The target was an ATP-binding protein from Moraxellaceae, possibly a single domain of it.

Target sequence: MELIIFVGCQASGKSTFFKQYFSDTHIRLNLDMLKTRHREKIFFQACLEAKQKFVVDNTNPSKLDRKIYIQQAKNADFKVIAYYFESFLDDALLRNEQRKGKAKIPRVGVISTFKKLEQPELDEGFDEIYRVSIDQENDFNVRLIGQRE

Starting minibinder: GIQEAIEYFEDEAEKLKKKLKKEFKKALNKDELRDFHDFMLENMVDFYSYFQDIIDYFRENSLDDDGIDEFQDRLNDFSFEQEEVLDEIEKILQ

In silico complex, binder last:
């Protein structure tokens, strides 16, 4: 069983990537949709108990933010995989500007999250780490950048 | 509770607007306007980060979806309003 943790600022392609790669096989947990950590915790635990593949699709910027997800999943014998959505600040700001409705946030919010981002590392407990980038044709490029033996 | 935090946010947002307006009036040339732009951006990022942390606290500790959404909407609306000022300054500095 696997838990996938997305890491990246707003407008970095996380939701689109989920829809393209995981929506048929993984449950999506997203705090903007769930609204509260209370609900997130209940559904997170339910996925662990059910041995259900799932994705935590949040910004998850710092190692501290990610720690509780990783610890709980490892205690439940889940493989824990990071997908790091690499972007330059200017690219993230441009993509966010093009968003509509409540998906669009102030650029200072994108900057705030970007400043908090810490690249995922294997010593957090990840079994695999992938880097995701968007090429000039708006296609995802996915590369394995870390793996535990 | 969350309504008290929203009231605190509104008070602090008004104080920040007054502070920024006062500092803006001190800029007399393009170099000083550039310095003000950077000052305003830094203050807005810090303000957003501070209140987003408070909103995140309520996401952790409250079941009040509507209150959380209201607080998030108010922070974002204030920030969009101030970014219009930054946009105007950026046009002048081009």
């Amino acid at each position: 069983m696997e838990l996938i943790i997305f890491v990246g600022c707003q407008a970095s392609g996380k939701s689109t990537f989920f829809k393209q790669y995981f929506s048929d096989t993984h449950i999506r947990l997203n705090l903007d949709m769930l609204k509260t950590r209370h609900r997130e915790k209940i559904f997170f635990q339910a996925c662990l108990e059910a041995k259900q593949k799932f994705v935590v699709d949040n910004t998850n910027p710092s190692k501290l933010d990610r720690k509780i997800y990783i610890q709980q999943a490892k205690n439940a014998d889940f493989k824990v995989i990071a997908y790091y959505f690499e972007s330059f600040l200017d690219d993230a700001l441009l993509r966010n500007e093009q968003r509509k409705g409540k998906a669009k946030i102030p650029r200072v919010g994108v900057i705030s999250t970007f400043k908090k981002l810490e690249q995922p590392e294997l010593d957090e407990g990840f079994d695999e780490i992938y880097r995701v980038s968007i090429d000039q044709e708006n296609d995802f490029n996915v590369r394995l950048i870390g793996q535990r033996e | 509770g969350i309504q008290e935090a929203i009231e605190y946010f509104e008070d602090e947002a008004e104080k920040l607007k007054k502070k920024l307006k006062k500092e803006f009036k001190k800029a007399l040339n393009k170099d000083e306007l550039r310095d003000f732009h950077d000052f305003m951006l830094e203050n807005m990022v810090d303000f957003y980060s501070y209140f987003q942390d408070i909103i995140d606290y309520f996401r952790e500790n409250s079941l009040d979806d509507d209150g959380i959404d209201e607080f998030q909407d108010r922070l974002n609306d204030f920030s969009f309003e101030q970014e219009e000022v930054l946009d105007e300054i950026e046009k002048i500095l081009q």

Every structure and outcome below reflects a prediction model's view of the interface, and none was measured in a lab.

## Step 1: E83V

Upon the E83V mutation, the complex was predicted to form less readily. The binder's Glu83, in helix 3, had rested against the target's Pro106 and Arg107 and hydrogen-bonded to the backbone of Arg107 and Val108. Valine touched those last two residues but had no polar group to bond with them, the likely cause of the decline. A salt bridge from the binder's Glu60 to the target's Lys41 also disappeared.

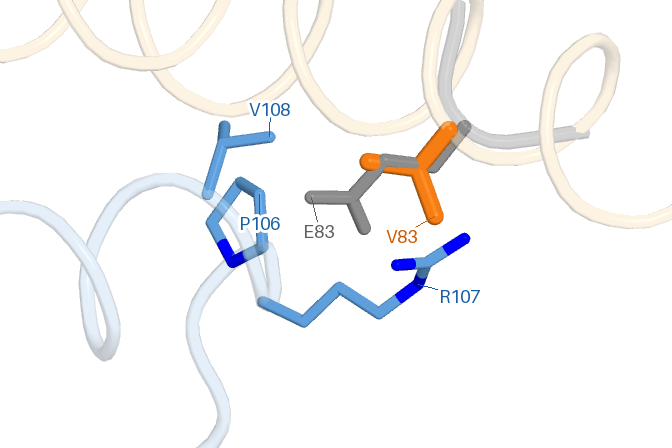
E83V beside the target's Pro106, Arg107 and Val108, with the old side chain gray, the new one orange and target residues blue. In every panel, a dashed line is a polar contact in that particular model; a bond that most other predictions lack is treated as absent in the text.

## Step 2: M44R

The M44R variant was expected to lose affinity. Met44, in binder helix 2, had only grazed the target's Val108, and arginine leaned on it more fully. However, the binder's Glu83 lost its hydrogen bond to Val108 and replaced Glu90 in a salt bridge with the target's Arg107. A positive charge may have been unwelcome on this already basic stretch of the target.

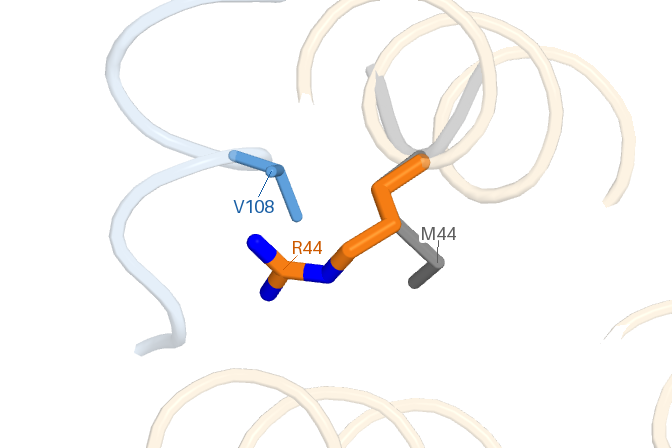
M44R beside the target's Val108.

## Step 3: Y48Q, E60Y and D73Q

With Y48Q, E60Y and D73Q present, the binder's modelled hold loosened. In helix 2, Gln48 kept tyrosine's contacts with the target's Val108 and Gly109 but missed Pro106. Tyr60 still lay against the target's Arg37 without the bridge to Lys41, and Gln73 gave up the bridge to Lys102. The binder's Glu83 also shifted from the target's Pro106 and Val108 toward the charges of Arg107 and Glu97. No single mutation could be blamed from this step.

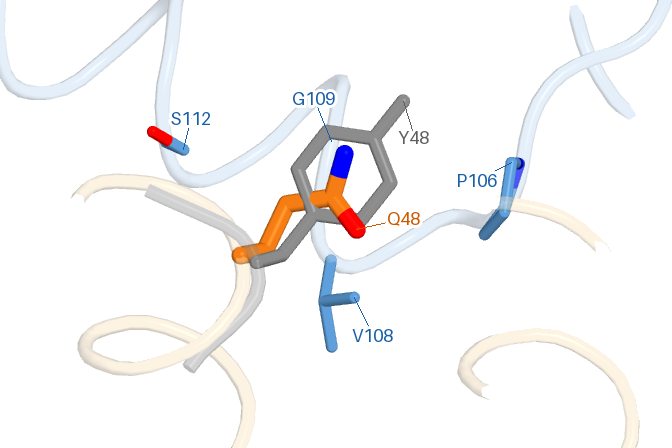
Y48Q beside the target's Pro106, Val108, Gly109 and Ser112.

## Step 4: Y48F

At a quick pass, Y48F seemed neutral for predicted binding. Phenylalanine covered the target's Pro106, Val108 and Gly109 just as tyrosine had, suggesting that the hydroxyl added little. The bridge from the binder's Glu60 to the target's Lys41 vanished again, this time at no evident cost. The starting sequence remained the best design so far.

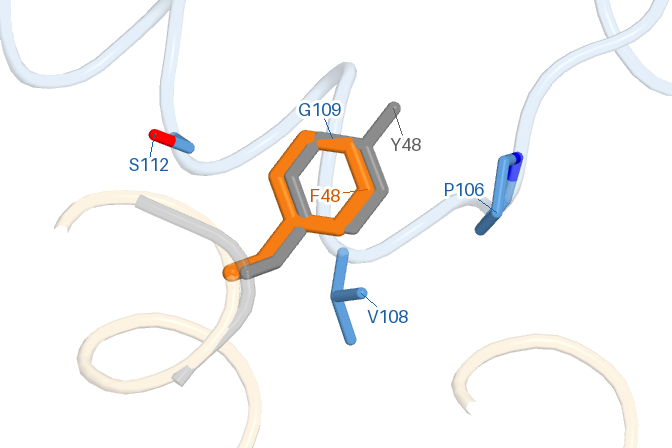
Y48F beside the target's Pro106, Val108, Gly109 and Ser112.

## Step 5: D65A

Upon the D65A mutation, the complex was predicted to form more readily. Asp65, early in binder helix 3, had touched the target's Lys35 and formed a salt bridge with Arg39. Alanine kept only the Lys35 contact, so the contacts did not explain the gain. Alanine may have suited the helix better, or the bridge may not have repaid the cost of stripping water from its charges. D65A was carried forward.

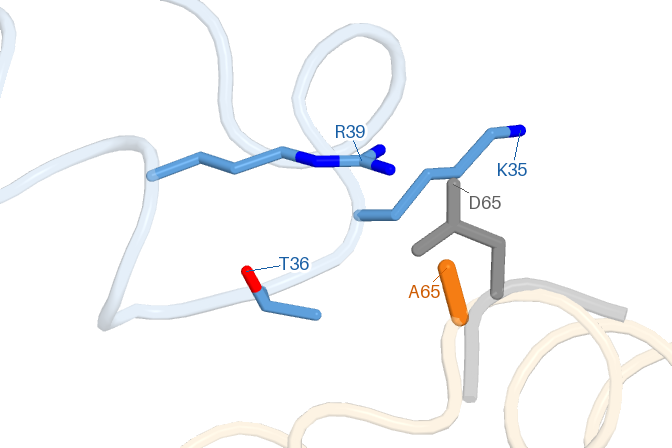
D65A beside the target's Lys35, Thr36 and Arg39.

## Step 6: R74K

The R74K variant was expected to keep the affinity of the best design so far. Neither side chain made lasting contact with the target from this position in helix 3, and the positive charge was preserved. The mutation was not retained.

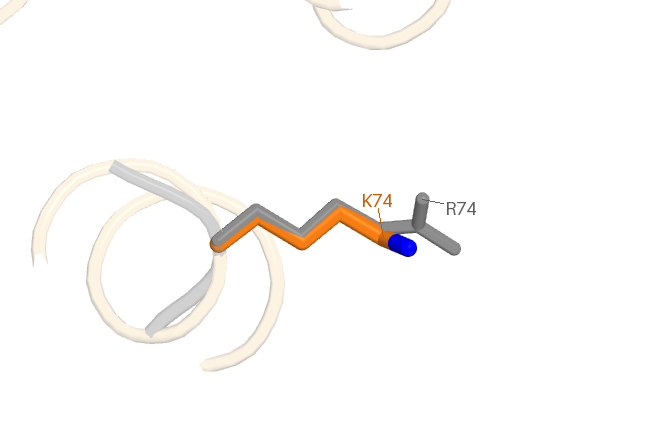
R74K, with no target residue near enough to draw.

## Step 7: D73N, F80H and E83T

With D73N, F80H and E83T in helix 3, the modelled hold loosened sharply. Asn73 merely brushed the target's Lys102, where aspartate had made a salt bridge. His80 kept phenylalanine's contacts with the target's Lys104, Ile105 and Pro106 and added a hydrogen bond to the Lys104 backbone. Thr83 touched only Arg107 and lost glutamate's backbone bonds. That loss echoed step 1, although the three effects could not be separated.

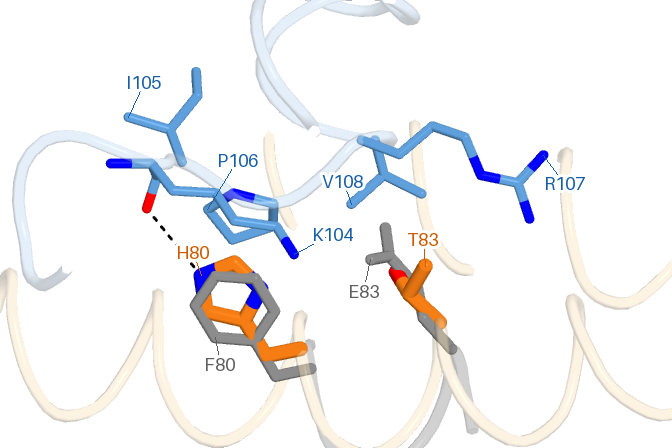
F80H and E83T beside the target's stretch from Lys104 to Val108.

## Step 8: Y48V, E60F and E83M

Taken together, Y48V, E60F and E83M seemed to hurt predicted binding badly. The small Val48 reached the target's Val108 but neither Pro106 nor Gly109. Phe60 lay against the target's Arg37 as glutamate had. Met83 touched the target's Arg107 and Val108 without bonding to their backbone. Positions 48 and 83 thus both let go of Pro106, and weakening the same patch from two helices plausibly compounded the damage.

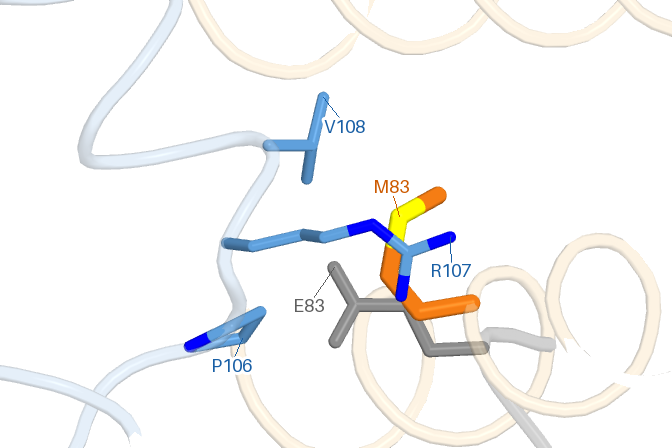
E83M beside the target's Pro106, Arg107 and Val108.

## Step 9: D87E

Upon the D87E mutation, the complex was predicted to form about as readily. Asp87, in binder helix 3, had paired with the target's Arg107. The longer glutamate lost that salt bridge and approached the like charge of the target's Glu97. The binder's Glu83 also neared Glu97, losing its Pro106 contact and its hydrogen bond to Val108. These changes looked unfavorable and did not explain the even result, which suggested that none was indispensable. Asp87 was kept.

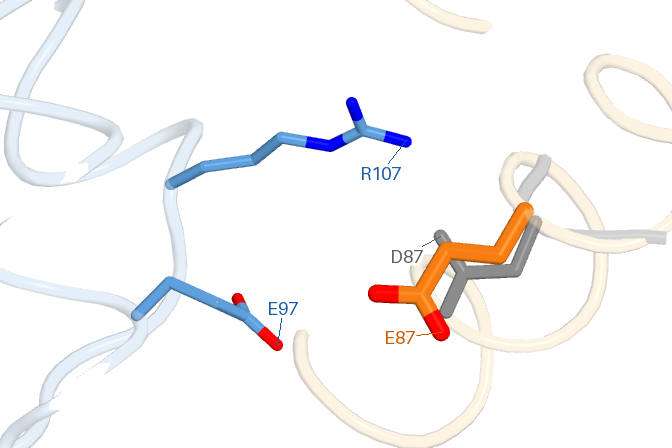
D87E beside the target's Glu97 and Arg107.

## Step 10: S62H

The S62H variant was expected to lose much of its affinity. Ser62, in the loop between binder helices 2 and 3, had only skimmed the target's Thr36, and histidine made no lasting contact. So small a change in contacts could not account for the drop. The loop may have needed a compact residue to hold its shape.

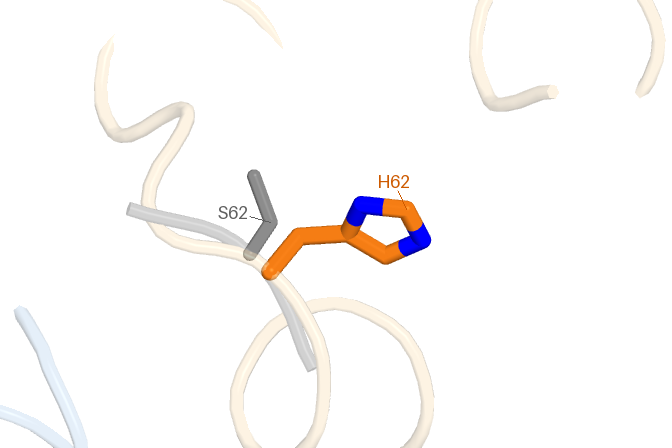
S62H, with no target residue near enough to draw.

## Step 11: Y48W

With Y48W present, the modelled hold stayed about the same. Tryptophan spanned the target's Pro106, Val108 and Gly109, as tyrosine and phenylalanine had. Proline and glycine offer good surfaces for a flat ring, and any of the three rings apparently sufficed. Tyr48 stayed in place.

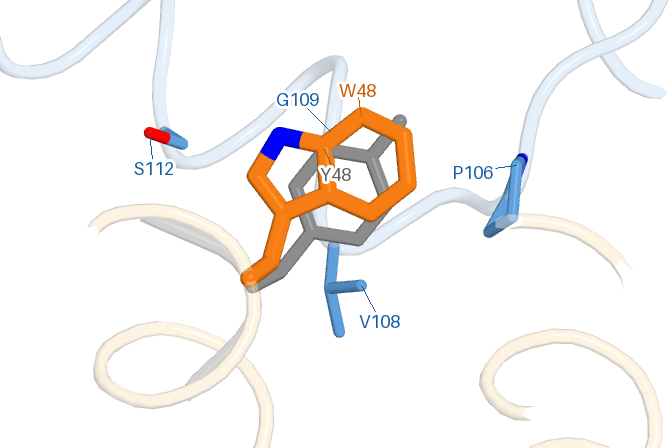
Y48W beside the target's Pro106, Val108, Gly109 and Ser112.

## Step 12: D56E, L63Q and E81S

At a quick pass, D56E, L63Q and E81S seemed to help predicted binding. Asp56, in binder helix 2, had made no lasting contact, whereas the longer Glu56 formed a salt bridge with the target's Arg37. In the loop, Gln63 kept leucine's contact with the target's His38. Position 81, in helix 3, stayed clear of the target with either residue. The new bridge was a plausible source of the gain but was not tested alone. All three mutations entered the best design so far.

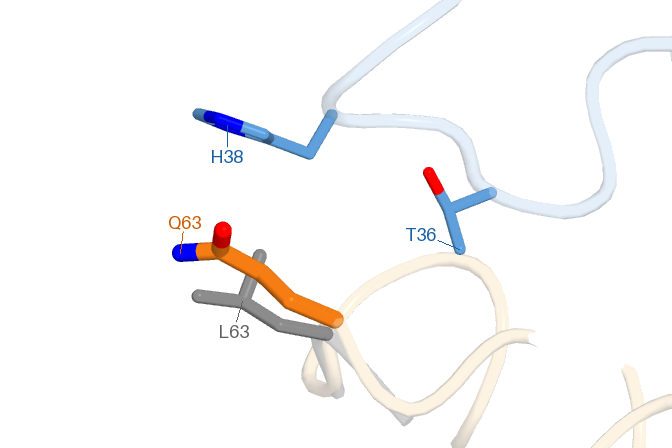
L63Q beside the target's Thr36 and His38.

## Step 13: Y48F, F80L and E90Y

Upon the Y48F, F80L and E90Y mutations, the complex was predicted to form less readily. Phe48 again preserved tyrosine's contacts. Leu80 touched the target's Pro106 but no longer reached Lys104 or Ile105, and Tyr90 gave up glutamate's salt bridge with Arg107. Since Y48F alone had been neutral in step 4, the cost probably came from one or both helix 3 mutations.

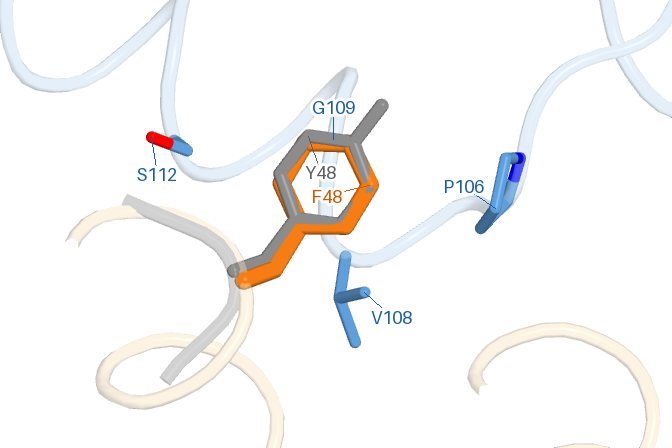
Y48F beside the target's Pro106, Val108, Gly109 and Ser112.

## Step 14: Y48Q

The Y48Q variant was expected to lose affinity. Now tested alone, glutamine again touched the target's Val108 and Gly109 while leaving Pro106 uncovered. Set beside the tolerated phenylalanine and tryptophan, and the valine that also missed Pro106, this suggested that position 48 needed an aromatic face broad enough to reach the proline.

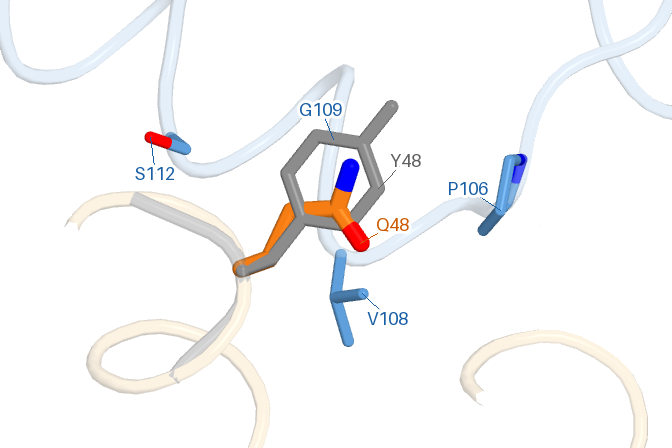
Y48Q beside the target's Pro106, Val108, Gly109 and Ser112.

## Step 15: L41F, R59K and N76R

With L41F, R59K and N76R present, the modelled hold loosened greatly. Phe41 sat more fully against the target's Val108 and Ile111 than leucine had. Lys59 kept arginine's contact with the target's Leu31 but lost its hydrogen bonds to the backbone of Lys35 and Arg37. Arg76 left the target's Pro106 to lie along Lys102 and bond to the backbone of Gly101 and Lys104.

Elsewhere, the binder's Val45 lost touch with the target's Ser112, and Glu83 again slid from Pro106 and Val108 toward the charges of Arg107 and Glu97. The new contacts evidently did not compensate, though no mutation could be singled out.

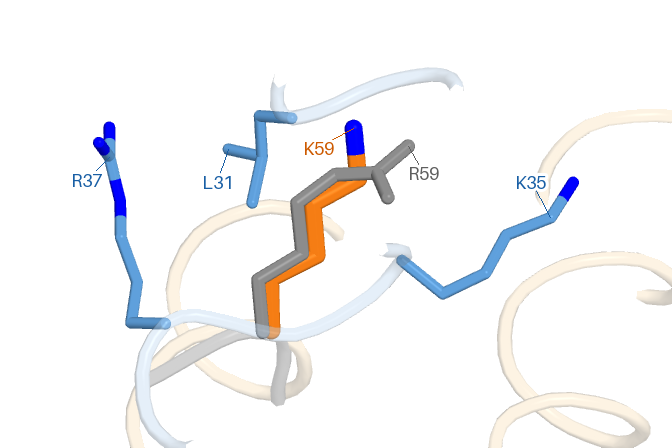
R59K beside the target's Leu31, Lys35 and Arg37.

## Step 16: S81E

On its own, S81E seemed neutral for predicted binding. It restored the original glutamate, and neither residue engaged the target. The gain in step 12 therefore probably came from D56E, L63Q or both. Ser81 remained in the best design so far.

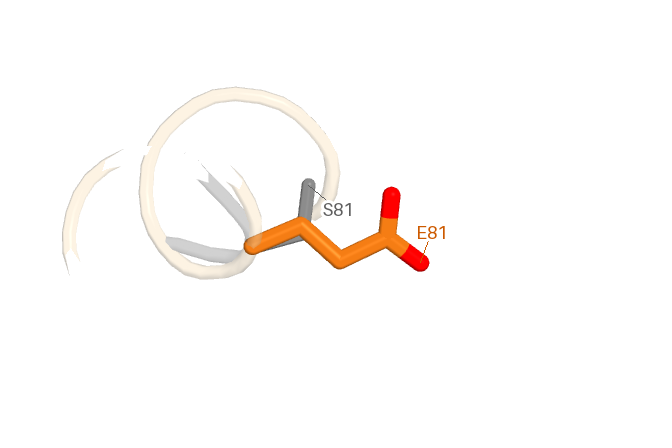
S81E, with no target residue near enough to draw.

## Step 17: L41D

Upon the L41D mutation, the complex was predicted to form less readily. Leu41, in binder helix 2, had lightly touched the target's Val108 and Ile111, and aspartate made no lasting contact. The binder's Val45 also lost the target's Ser112, Glu90 lost its bridge to Arg107, and Glu83 lost its bond to Val108 while nearing Glu97. A charge at this hydrophobic edge probably unsettled the surrounding interface.

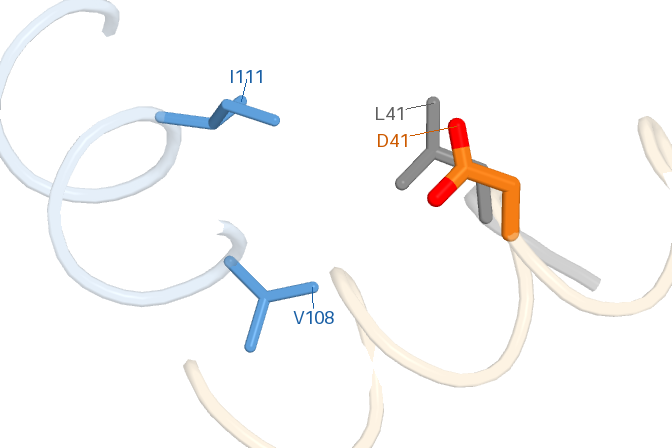
L41D beside the target's Val108 and Ile111.

## Step 18: F39Y

The F39Y variant was expected to keep the affinity of the best design so far. Neither ring engaged the target from this position in helix 2, so the added hydroxyl offered no evident benefit. It was not carried forward.

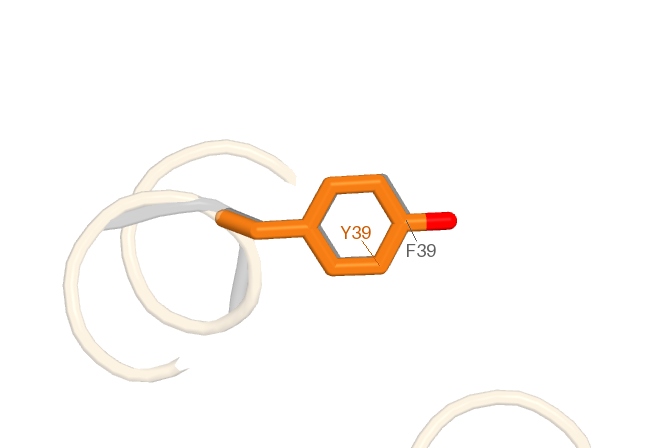
F39Y, with no target residue near enough to draw.

## The final design and what the target wants

The best design overall came from step 12 and carried D56E, L63Q, D65A and E81S. It was predicted to bind far better than the start, with a confidently modelled interface.

Final sequence: GIQEAIEYFEDEAEKLKKKLKKEFKKALNKDELRDFHDFMLENMVDFYSYFQDIIEYFRENSQDADGIDEFQDRLNDFSFSQEEVLDEIEKILQ

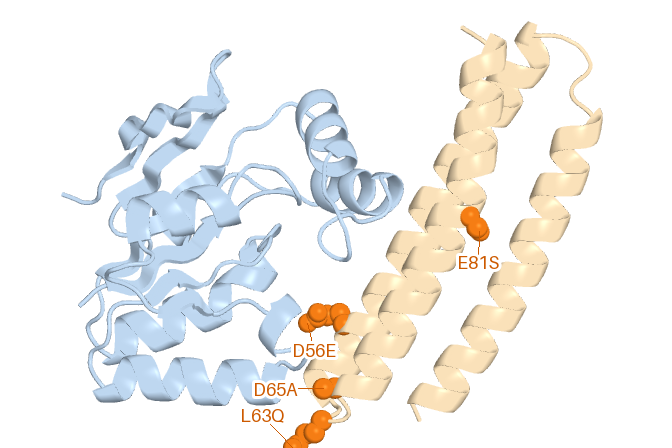
The final complex, with the target pale blue, the binder pale orange and side chains that differ from the start shown as orange spheres.

The predictions favored close coverage of the target's Pro106, Arg107 and Val108. The best-supported needs were an aromatic ring at binder position 48 and glutamate at 83, where it could bond to the target's backbone. The binder's Asn76, Ser79 and Phe80 also surrounded Pro106. Hydrophobic residues at 41 and 45 faced the target's Val108 and Ile111, and the binder's Ser49 hydrogen-bonded to Ser112.

Around this patch, acidic binder residues met basic target residues: Asp53 with Lys116, Glu56 with Arg37, Asp69 with Lys35, Asp73 with Lys102, and Asp87 and Glu90 with Arg107. Not every salt bridge was worth having, since alanine was preferred at 65. Near the target's Lys35 to His38, the favored binder kept Arg59 for backbone hydrogen bonds, a compact Ser62 and Gln63 against His38. The evidence for positions 56, 59, 63, 73, 76, 80 and 90 came only from contacts and combined mutations.

The predictions argued against small or polar nonaromatic residues at 48, loss of the carboxylate at 83, aspartate at 41, arginine at 44 and histidine at 62. The substitutions tried away from the interface, at 39, 74 and 81, made little difference.